# Shaping a minibinder against a DUF2087 domain

A methionine sat on a helix of the target, a DUF2087 domain-containing protein from a Candidatus Saccharibacteria bacterium, its flexible side chain flanked by leucine and tyrosine. This surface and the neighboring loops formed the site for a 72-residue minibinder. All structures and binding outcomes described here were computed, not measured in a laboratory.

Target sequence: MVDMLLRFVNSEGQLVQWPAKQSNQSLVLMYLAGKFERDRMYTEREVNEVLKQWHTYGDWATVRRALVDHGFLIRDRNGTNYQVPKPASEQ

Starting binder: NNSGYEEFEVELDGEKYIIRLDRKKRKVYLLDENGNVLKEYKAARAPSKYAMLYIFAQYYGIDVEAVIKALQ

A model of the two together, with the target as the first chain:
């Protein structure tokens, strides 16, 4: 496991606290984004279930919002579906 | 202070590569040690640099934790 992640992620791979420093927040989000499958649509409930598995402190809404705000997940216009972004070369 | 892009050394399966991030062009490259471009990616939008690097890694099957290690 990457050294910085050991400060925020337990031995089971779950986030145990939200980092105060924005650069560390971004690295944790990269790690958590890897728990989502590409080419899959998620409902908000399904996103929350993934986050519940990978964090311990019960504030998945903060993590979910950050994933969307930073561009790791794309939420559709009505907020019902989420997906991993696709590269520009895909139609 | 940079020439318009950032470069990160990354190790994949014991071999050294360079990831080049050009945020202005929304491009990410994977280079070998000699500077040859092995992979190229253009983002459809202007996400954060961390999201660009993540999506690039996902698209090419690059280990995301190796990318995180290079960025820390």
């Amino acid at each position: 496991m990457v050294d910085m992640l050991l400060r925020f992620v337990n031995s089971e791979g779950q986030l145990v606290q939200w980092p105060a420093k924005q650069s560390n927040q971004s690295l944790v989000l990269m790690y958590l984004a890897g728990k989502f499958e590409r080419d899959r649509m998620y409902t908000e409930r399904e996103v929350n279930e993934v986050l519940k598995q990978w964090h311990t402190y019960g504030d998945w809404a903060t993590v979910r919002r950050a994933l969307v705000d930073h561009g790791f997940l794309i939420r559709d216009r009505n907020g019902t579906n989420y997906q991993v972004p696709k590269p520009a070369s895909e139609q | 202070n940079n020439s318009g892009y950032e470069e990160f050394e990354v190790e994949l399966d014991g071999e050294k590569y360079i990831i080049r991030l050009d945020r202005k062009k929304r491009k990410v490259y994977l280079l070998d040690e000699n500077g040859n471009v092995l992979k190229e990616y253009k983002a459809a939008r202007a996400p954060s640099k961390y999201a660009m690097l993540y999506i690039f890694a996902q698209y090419y099957g690059i280990d995301v934790e190796a990318v995180i290690k290079a960025l820390q």

The binder's first helix lay along target Met30, Ala33 and Phe72, and its second reached from Met30 toward the target's N-terminus. A binder strand met the target's C-terminal loop at Pro87 and Ala88. Each step mutated the parent sequence, meaning the best design so far, and was compared with it.

## 1. Ile68Leu

Basically, Ile68Leu pushed predicted binding downward. From the binder's second helix, Ile68 had nestled among target Val2, Leu5, Leu27, Met30 and Tyr31. The variant could not be placed reliably. Because leucine is similarly large and nonpolar, the position of the branch may have mattered.

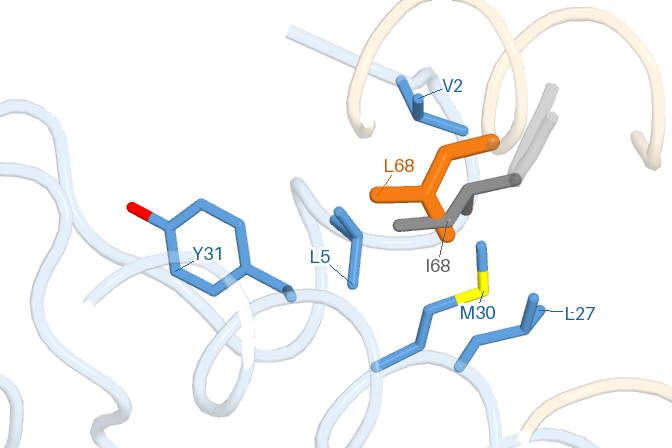
Ile68Leu, with the old side chain gray, the new one orange, and target Val2, Leu5, Leu27, Met30 and Tyr31 blue. Here and below, any dashes link polar atoms that lie close in one sampled model; the text follows the consensus of the predictions, so the two can differ.

## 2. Tyr50Ile

If Tyr50Ile was made, the binder was expected to bind worse. Tyr50, on the first helix, had covered target Ser26, Leu27 and Met30. No dependable complex emerged with isoleucine, whose compact side chain may have been a poor substitute for a broad ring.

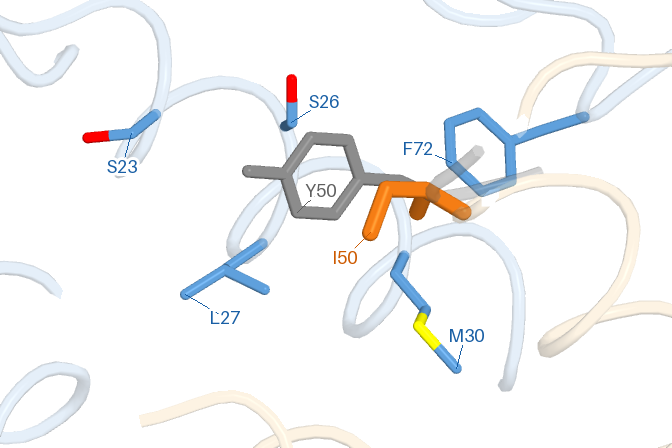
Tyr50Ile beside target Ser26, Leu27, Met30 and Phe72.

## 3. Leu53Arg

Leu53Arg probably impaired binding severely, according to the prediction. Leu53, on the first helix, had only grazed target Met30, yet the variant's placement was uncertain. So slight a contact hardly explained the loss, although a charge near this nonpolar patch could have been costly.

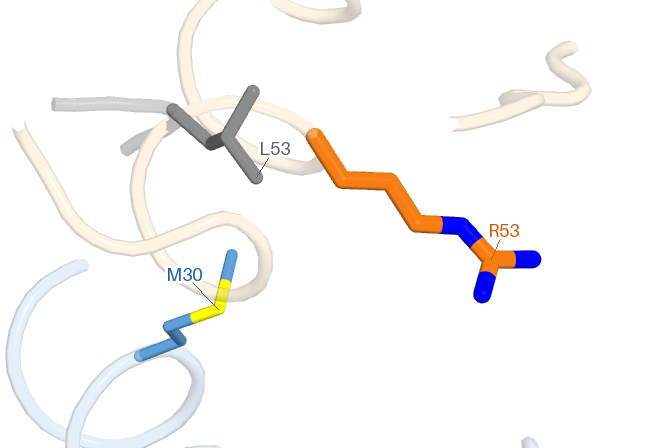
Leu53Arg, overlaid on the parent's pose, near target Met30.

## 4. Val64Pro

In essence, Val64Pro drove modelled binding downward. Val64 had brushed target Met30, whereas proline made no lasting contact. Farther along, binder Lys69 left target Val2, and binder Gln72 lost its packing and hydrogen bond with target Met4. Proline constrains the backbone and may have shifted the second helix.

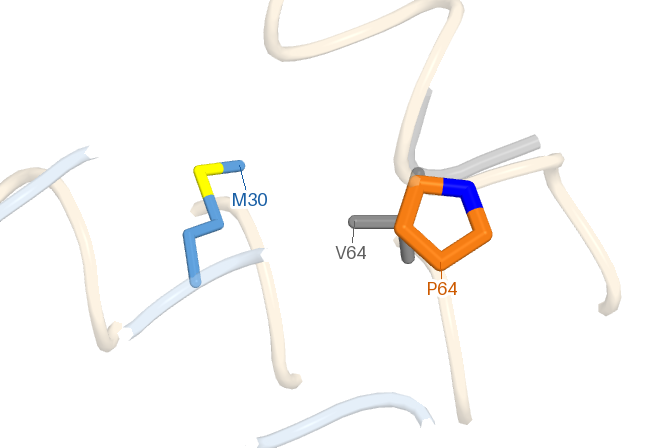
Val64Pro next to target Met30.

## 5. Leu53Ile + Gln72Ala

With Leu53Ile + Gln72Ala, the binder was predicted to bind about equally well, and the parent sequence stayed. Ile53 gave up the faint contact with target Met30, and binder Val67 also left that residue. The terminal Ala72 still touched target Met4 but lost the hydrogen bond to its backbone and the contact with target Val2. These interactions appeared dispensable here.

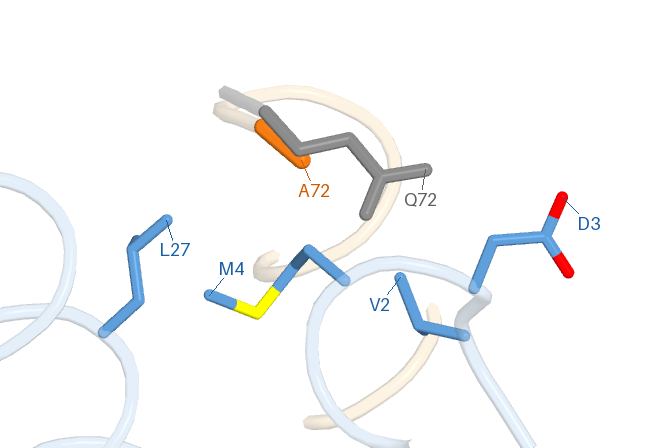
Gln72Ala with target Val2, Asp3, Met4 and Leu27.

## 6. Ser48Ala + Ile68Gln

Ser48Ala + Ile68Gln was predicted to impair binding greatly, and no trustworthy arrangement was found. Alanine removed the loop hydroxyl that had bonded to the backbone of target His70, while glutamine put a polar amide where Ile68 had met a hydrophobic cluster. Either change could have been responsible.

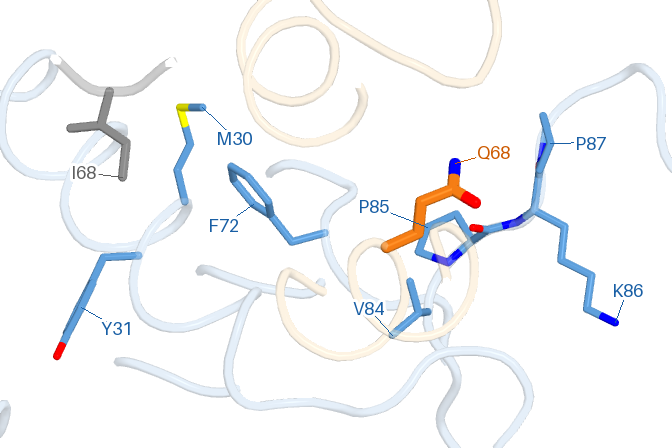
Ile68Gln, superimposed on the parent's pose, with target residues including Met30, Tyr31 and Phe72.

## 7. Ala44Val

Basically, Ala44Val moved computed binding nowhere, and it was not kept. This loop position retained target Ala88 and added Gln91. Binder Pro47 and Val64 settled against target Gly71 and Met30, respectively, while binder Tyr50 left Met30. The rearrangement brought no evident benefit.

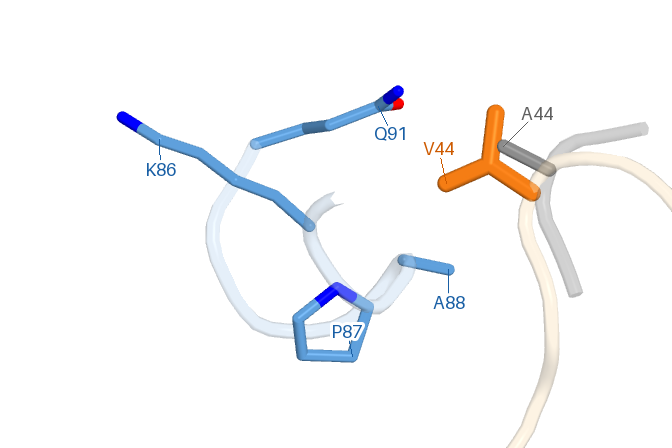
Ala44Val alongside target Lys86, Pro87, Ala88 and Gln91.

## 8. Leu71Pro + Gln72Arg

If Leu71Pro + Gln72Arg was introduced, the binder was expected to bind far worse. Leu71 had rested on target Leu27 and Met30, and Gln72 on target Val2 and Met4. The variant had no well-defined position. Proline may have disrupted the end of the second helix, but its effect could not be separated from arginine's.

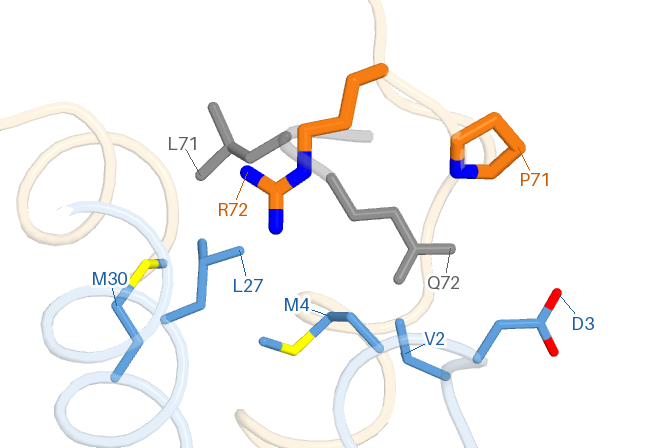
Leu71Pro + Gln72Arg, overlaid on the parent's pose, with target Val2, Met4, Leu27 and Met30.

## 9. Tyr50Leu

Tyr50Leu probably weakened binding greatly, judging by the calculation. Tyrosine's fit over target Ser26, Leu27 and Met30 gave way to an uncertain complex. Together with the isoleucine result, this suggested that hydrophobicity alone was insufficient at binder position 50.

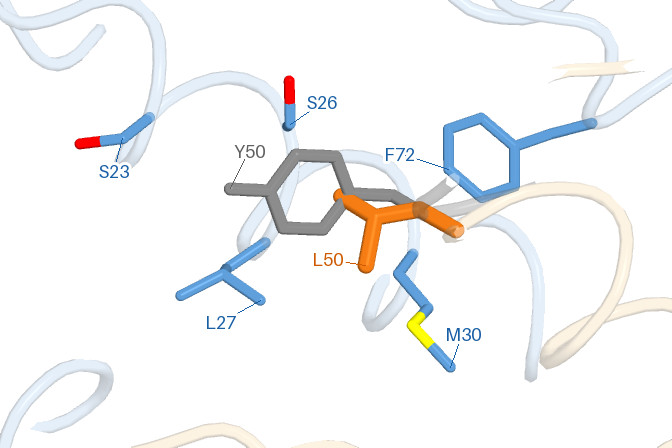
Tyr50Leu beside target Ser26, Leu27, Met30 and Phe72.

## 10. Pro47Tyr + Tyr50Leu

In effect, Pro47Tyr + Tyr50Leu pushed predicted binding downward. Pro47, in a binder loop, had only skimmed target His70, and the ring facing target Leu27 was again removed. The decline was milder than with Tyr50Leu alone, but without a reliable structure, contacts could not explain why.

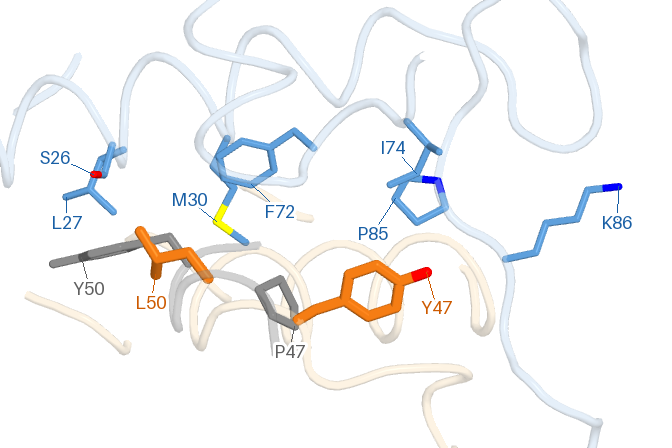
Pro47Tyr + Tyr50Leu with target residues including Leu27, Met30, Phe72 and Ile74.

## 11. Tyr50Val + Tyr54His

Given Tyr50Val + Tyr54His, the binder was predicted to bind worse. Val50 touched target Ser26 and Phe72 but no longer Leu27 or Met30. One helical turn away, His54 kept target Ala33 and Phe72 and gained Met30, losing Gly34 and the hydrogen bond to Ala33's backbone. A new bond from binder Gln58 to the backbone of target Phe36 did not compensate. Both smaller side chains may have covered the site less well.

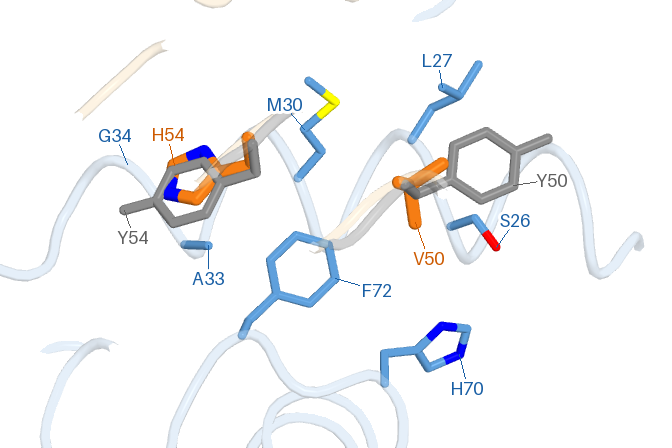
Tyr50Val + Tyr54His with target Ser26, Leu27, Met30, Ala33 and Phe72.

## 12. Tyr59Phe + Val67His

Tyr59Phe + Val67His sharply impaired computed binding. Tyr59, on the first helix, had leaned on target Pro87 and Glu90, and Val67, on the second, on target Met30. The new geometry was unresolved, leaving the missing hydroxyl and the bulkier, polar histidine as possible causes.

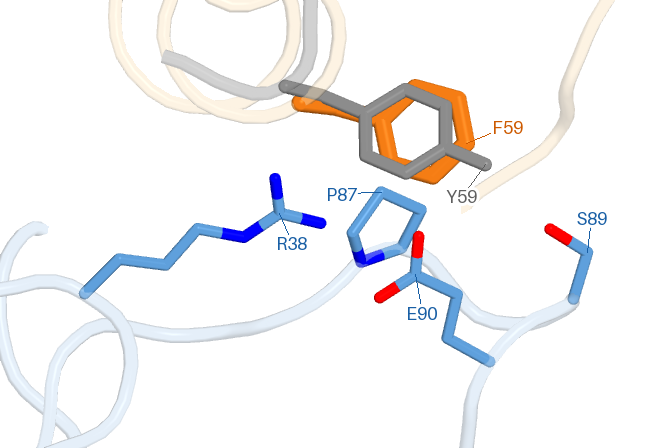
Tyr59Phe near target Arg38, Pro87, Ser89 and Glu90.

## 13. Ile55Asn + Gly61Lys

Essentially, Ile55Asn + Gly61Lys left predicted binding where it was, so the starting design remained the parent sequence. Asn55, on the first helix, preserved the contact with target Pro85 and hydrogen-bonded to the backbone of target Gly71. Lys61, in a loop, just reached target Arg38. The cost of stripping water from polar groups may have offset the added bonding.

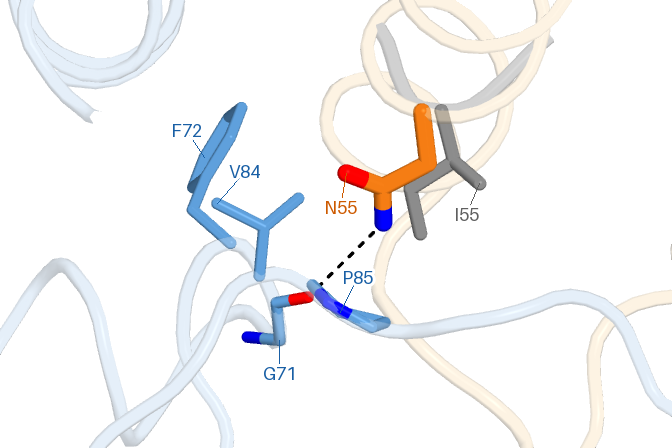
Ile55Asn among target Gly71, Phe72, Val84 and Pro85.

## 14. Tyr54Phe

If Tyr54Phe was made, the binder was expected to bind far better, and this variant became the parent sequence. Removing the hydroxyl sacrificed the hydrogen bond to the backbone of target Ala33. The ring nevertheless kept target Ala33, Gly34 and Phe72 and added Met30 and Val84.

Binder Val64 and Glu65 also gained target Met30 and Tyr31, respectively, although binder Ala51 left target Phe72 and binder Ile68 left target Val2. The largely nonpolar pocket apparently suited a ring that could settle without having to satisfy a polar group.

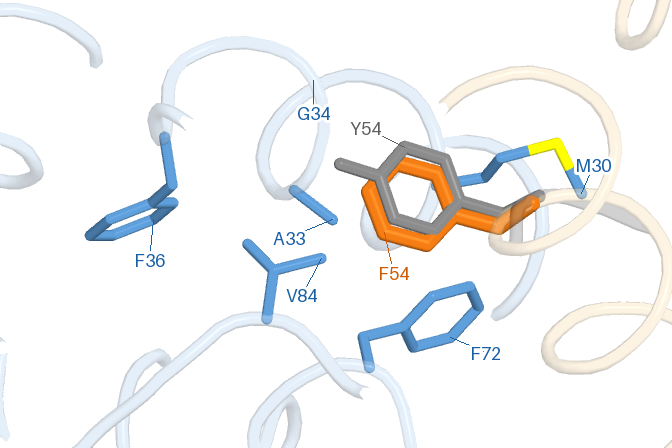
Tyr54Phe among target Met30, Ala33, Gly34, Phe36, Phe72 and Val84.

## 15. Gln58Met + Val67Ala

By the prediction, Gln58Met + Val67Ala probably impaired binding, and the pair was dropped. Gln58, on the first helix, had made only glancing contacts in the parent. Met58 lay against target Arg38 and Val84, its backbone bonding to Arg38. However, Ala67 lost target Met30, and binder Tyr50 and Phe54 lost target Phe72 and Val84, respectively. Looser central packing may have outweighed the gains.

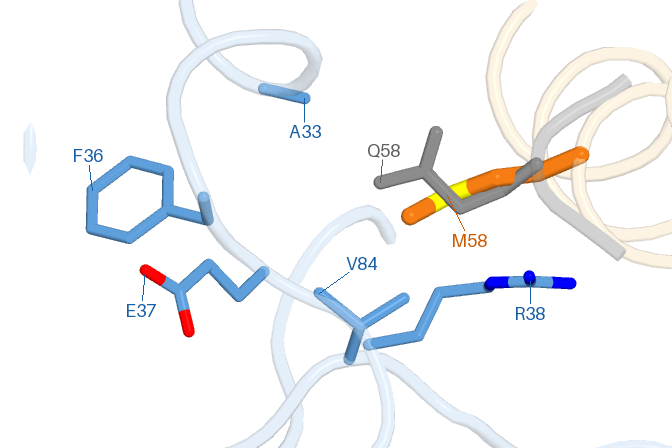
Gln58Met with target Ala33, Phe36, Glu37, Arg38 and Val84.

## 16. Tyr41Leu + Gln58Met

Basically, Tyr41Leu + Gln58Met pushed predicted binding upward, and both mutations were kept. On the binder strand, Leu41 maintained the contact with target Pro87, while Lys42 gained packing against target Ala88. Met58 again reached target Val84, a plausible partner for its nonpolar side chain, and bonded through its backbone to target Arg38. The contrast with step 15 suggested that the accompanying mutation mattered, but Gln58Met was never tested alone.

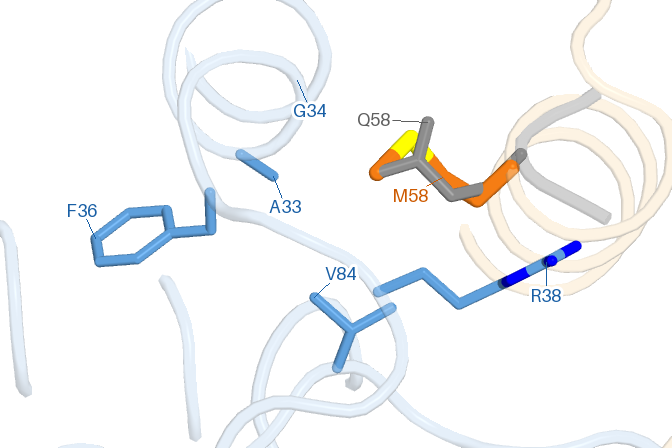
Gln58Met with target Ala33, Gly34, Phe36, Arg38 and Val84.

## What the target favored

The best design carried Tyr41Leu + Tyr54Phe + Gln58Met. It had a confidently modelled interface and was predicted to bind far better than the starting binder.

Final binder: NNSGYEEFEVELDGEKYIIRLDRKKRKVYLLDENGNVLKELKAARAPSKYAMLFIFAMYYGIDVEAVIKALQ

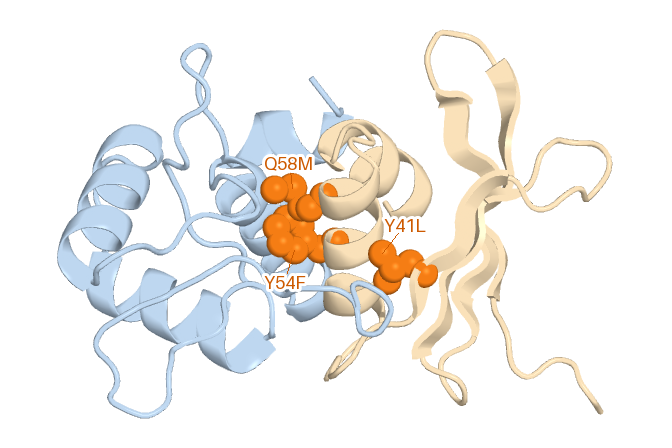
The final complex, with the target pale blue, the binder pale orange, and binder Leu41, Phe54 and Met58 as orange spheres.

The predictions favored close nonpolar packing around target Met30. On the binder, this meant phenylalanine at 54 beside target Phe72 and Val84, tyrosine at 50 over target Ser26 and Leu27, and isoleucine at 68 against target Leu5 and Tyr31. Binder Leu41 and Met58 were favored together along the target's C-terminal loop, whereas individual side-chain hydrogen bonds seemed less important.

The predictions disfavored aliphatic replacements at binder position 50, leucine at 68, arginine at 53 and proline in the second helix. On the weaker evidence of paired mutations, they also favored leaving binder Val67 and Leu71 in place.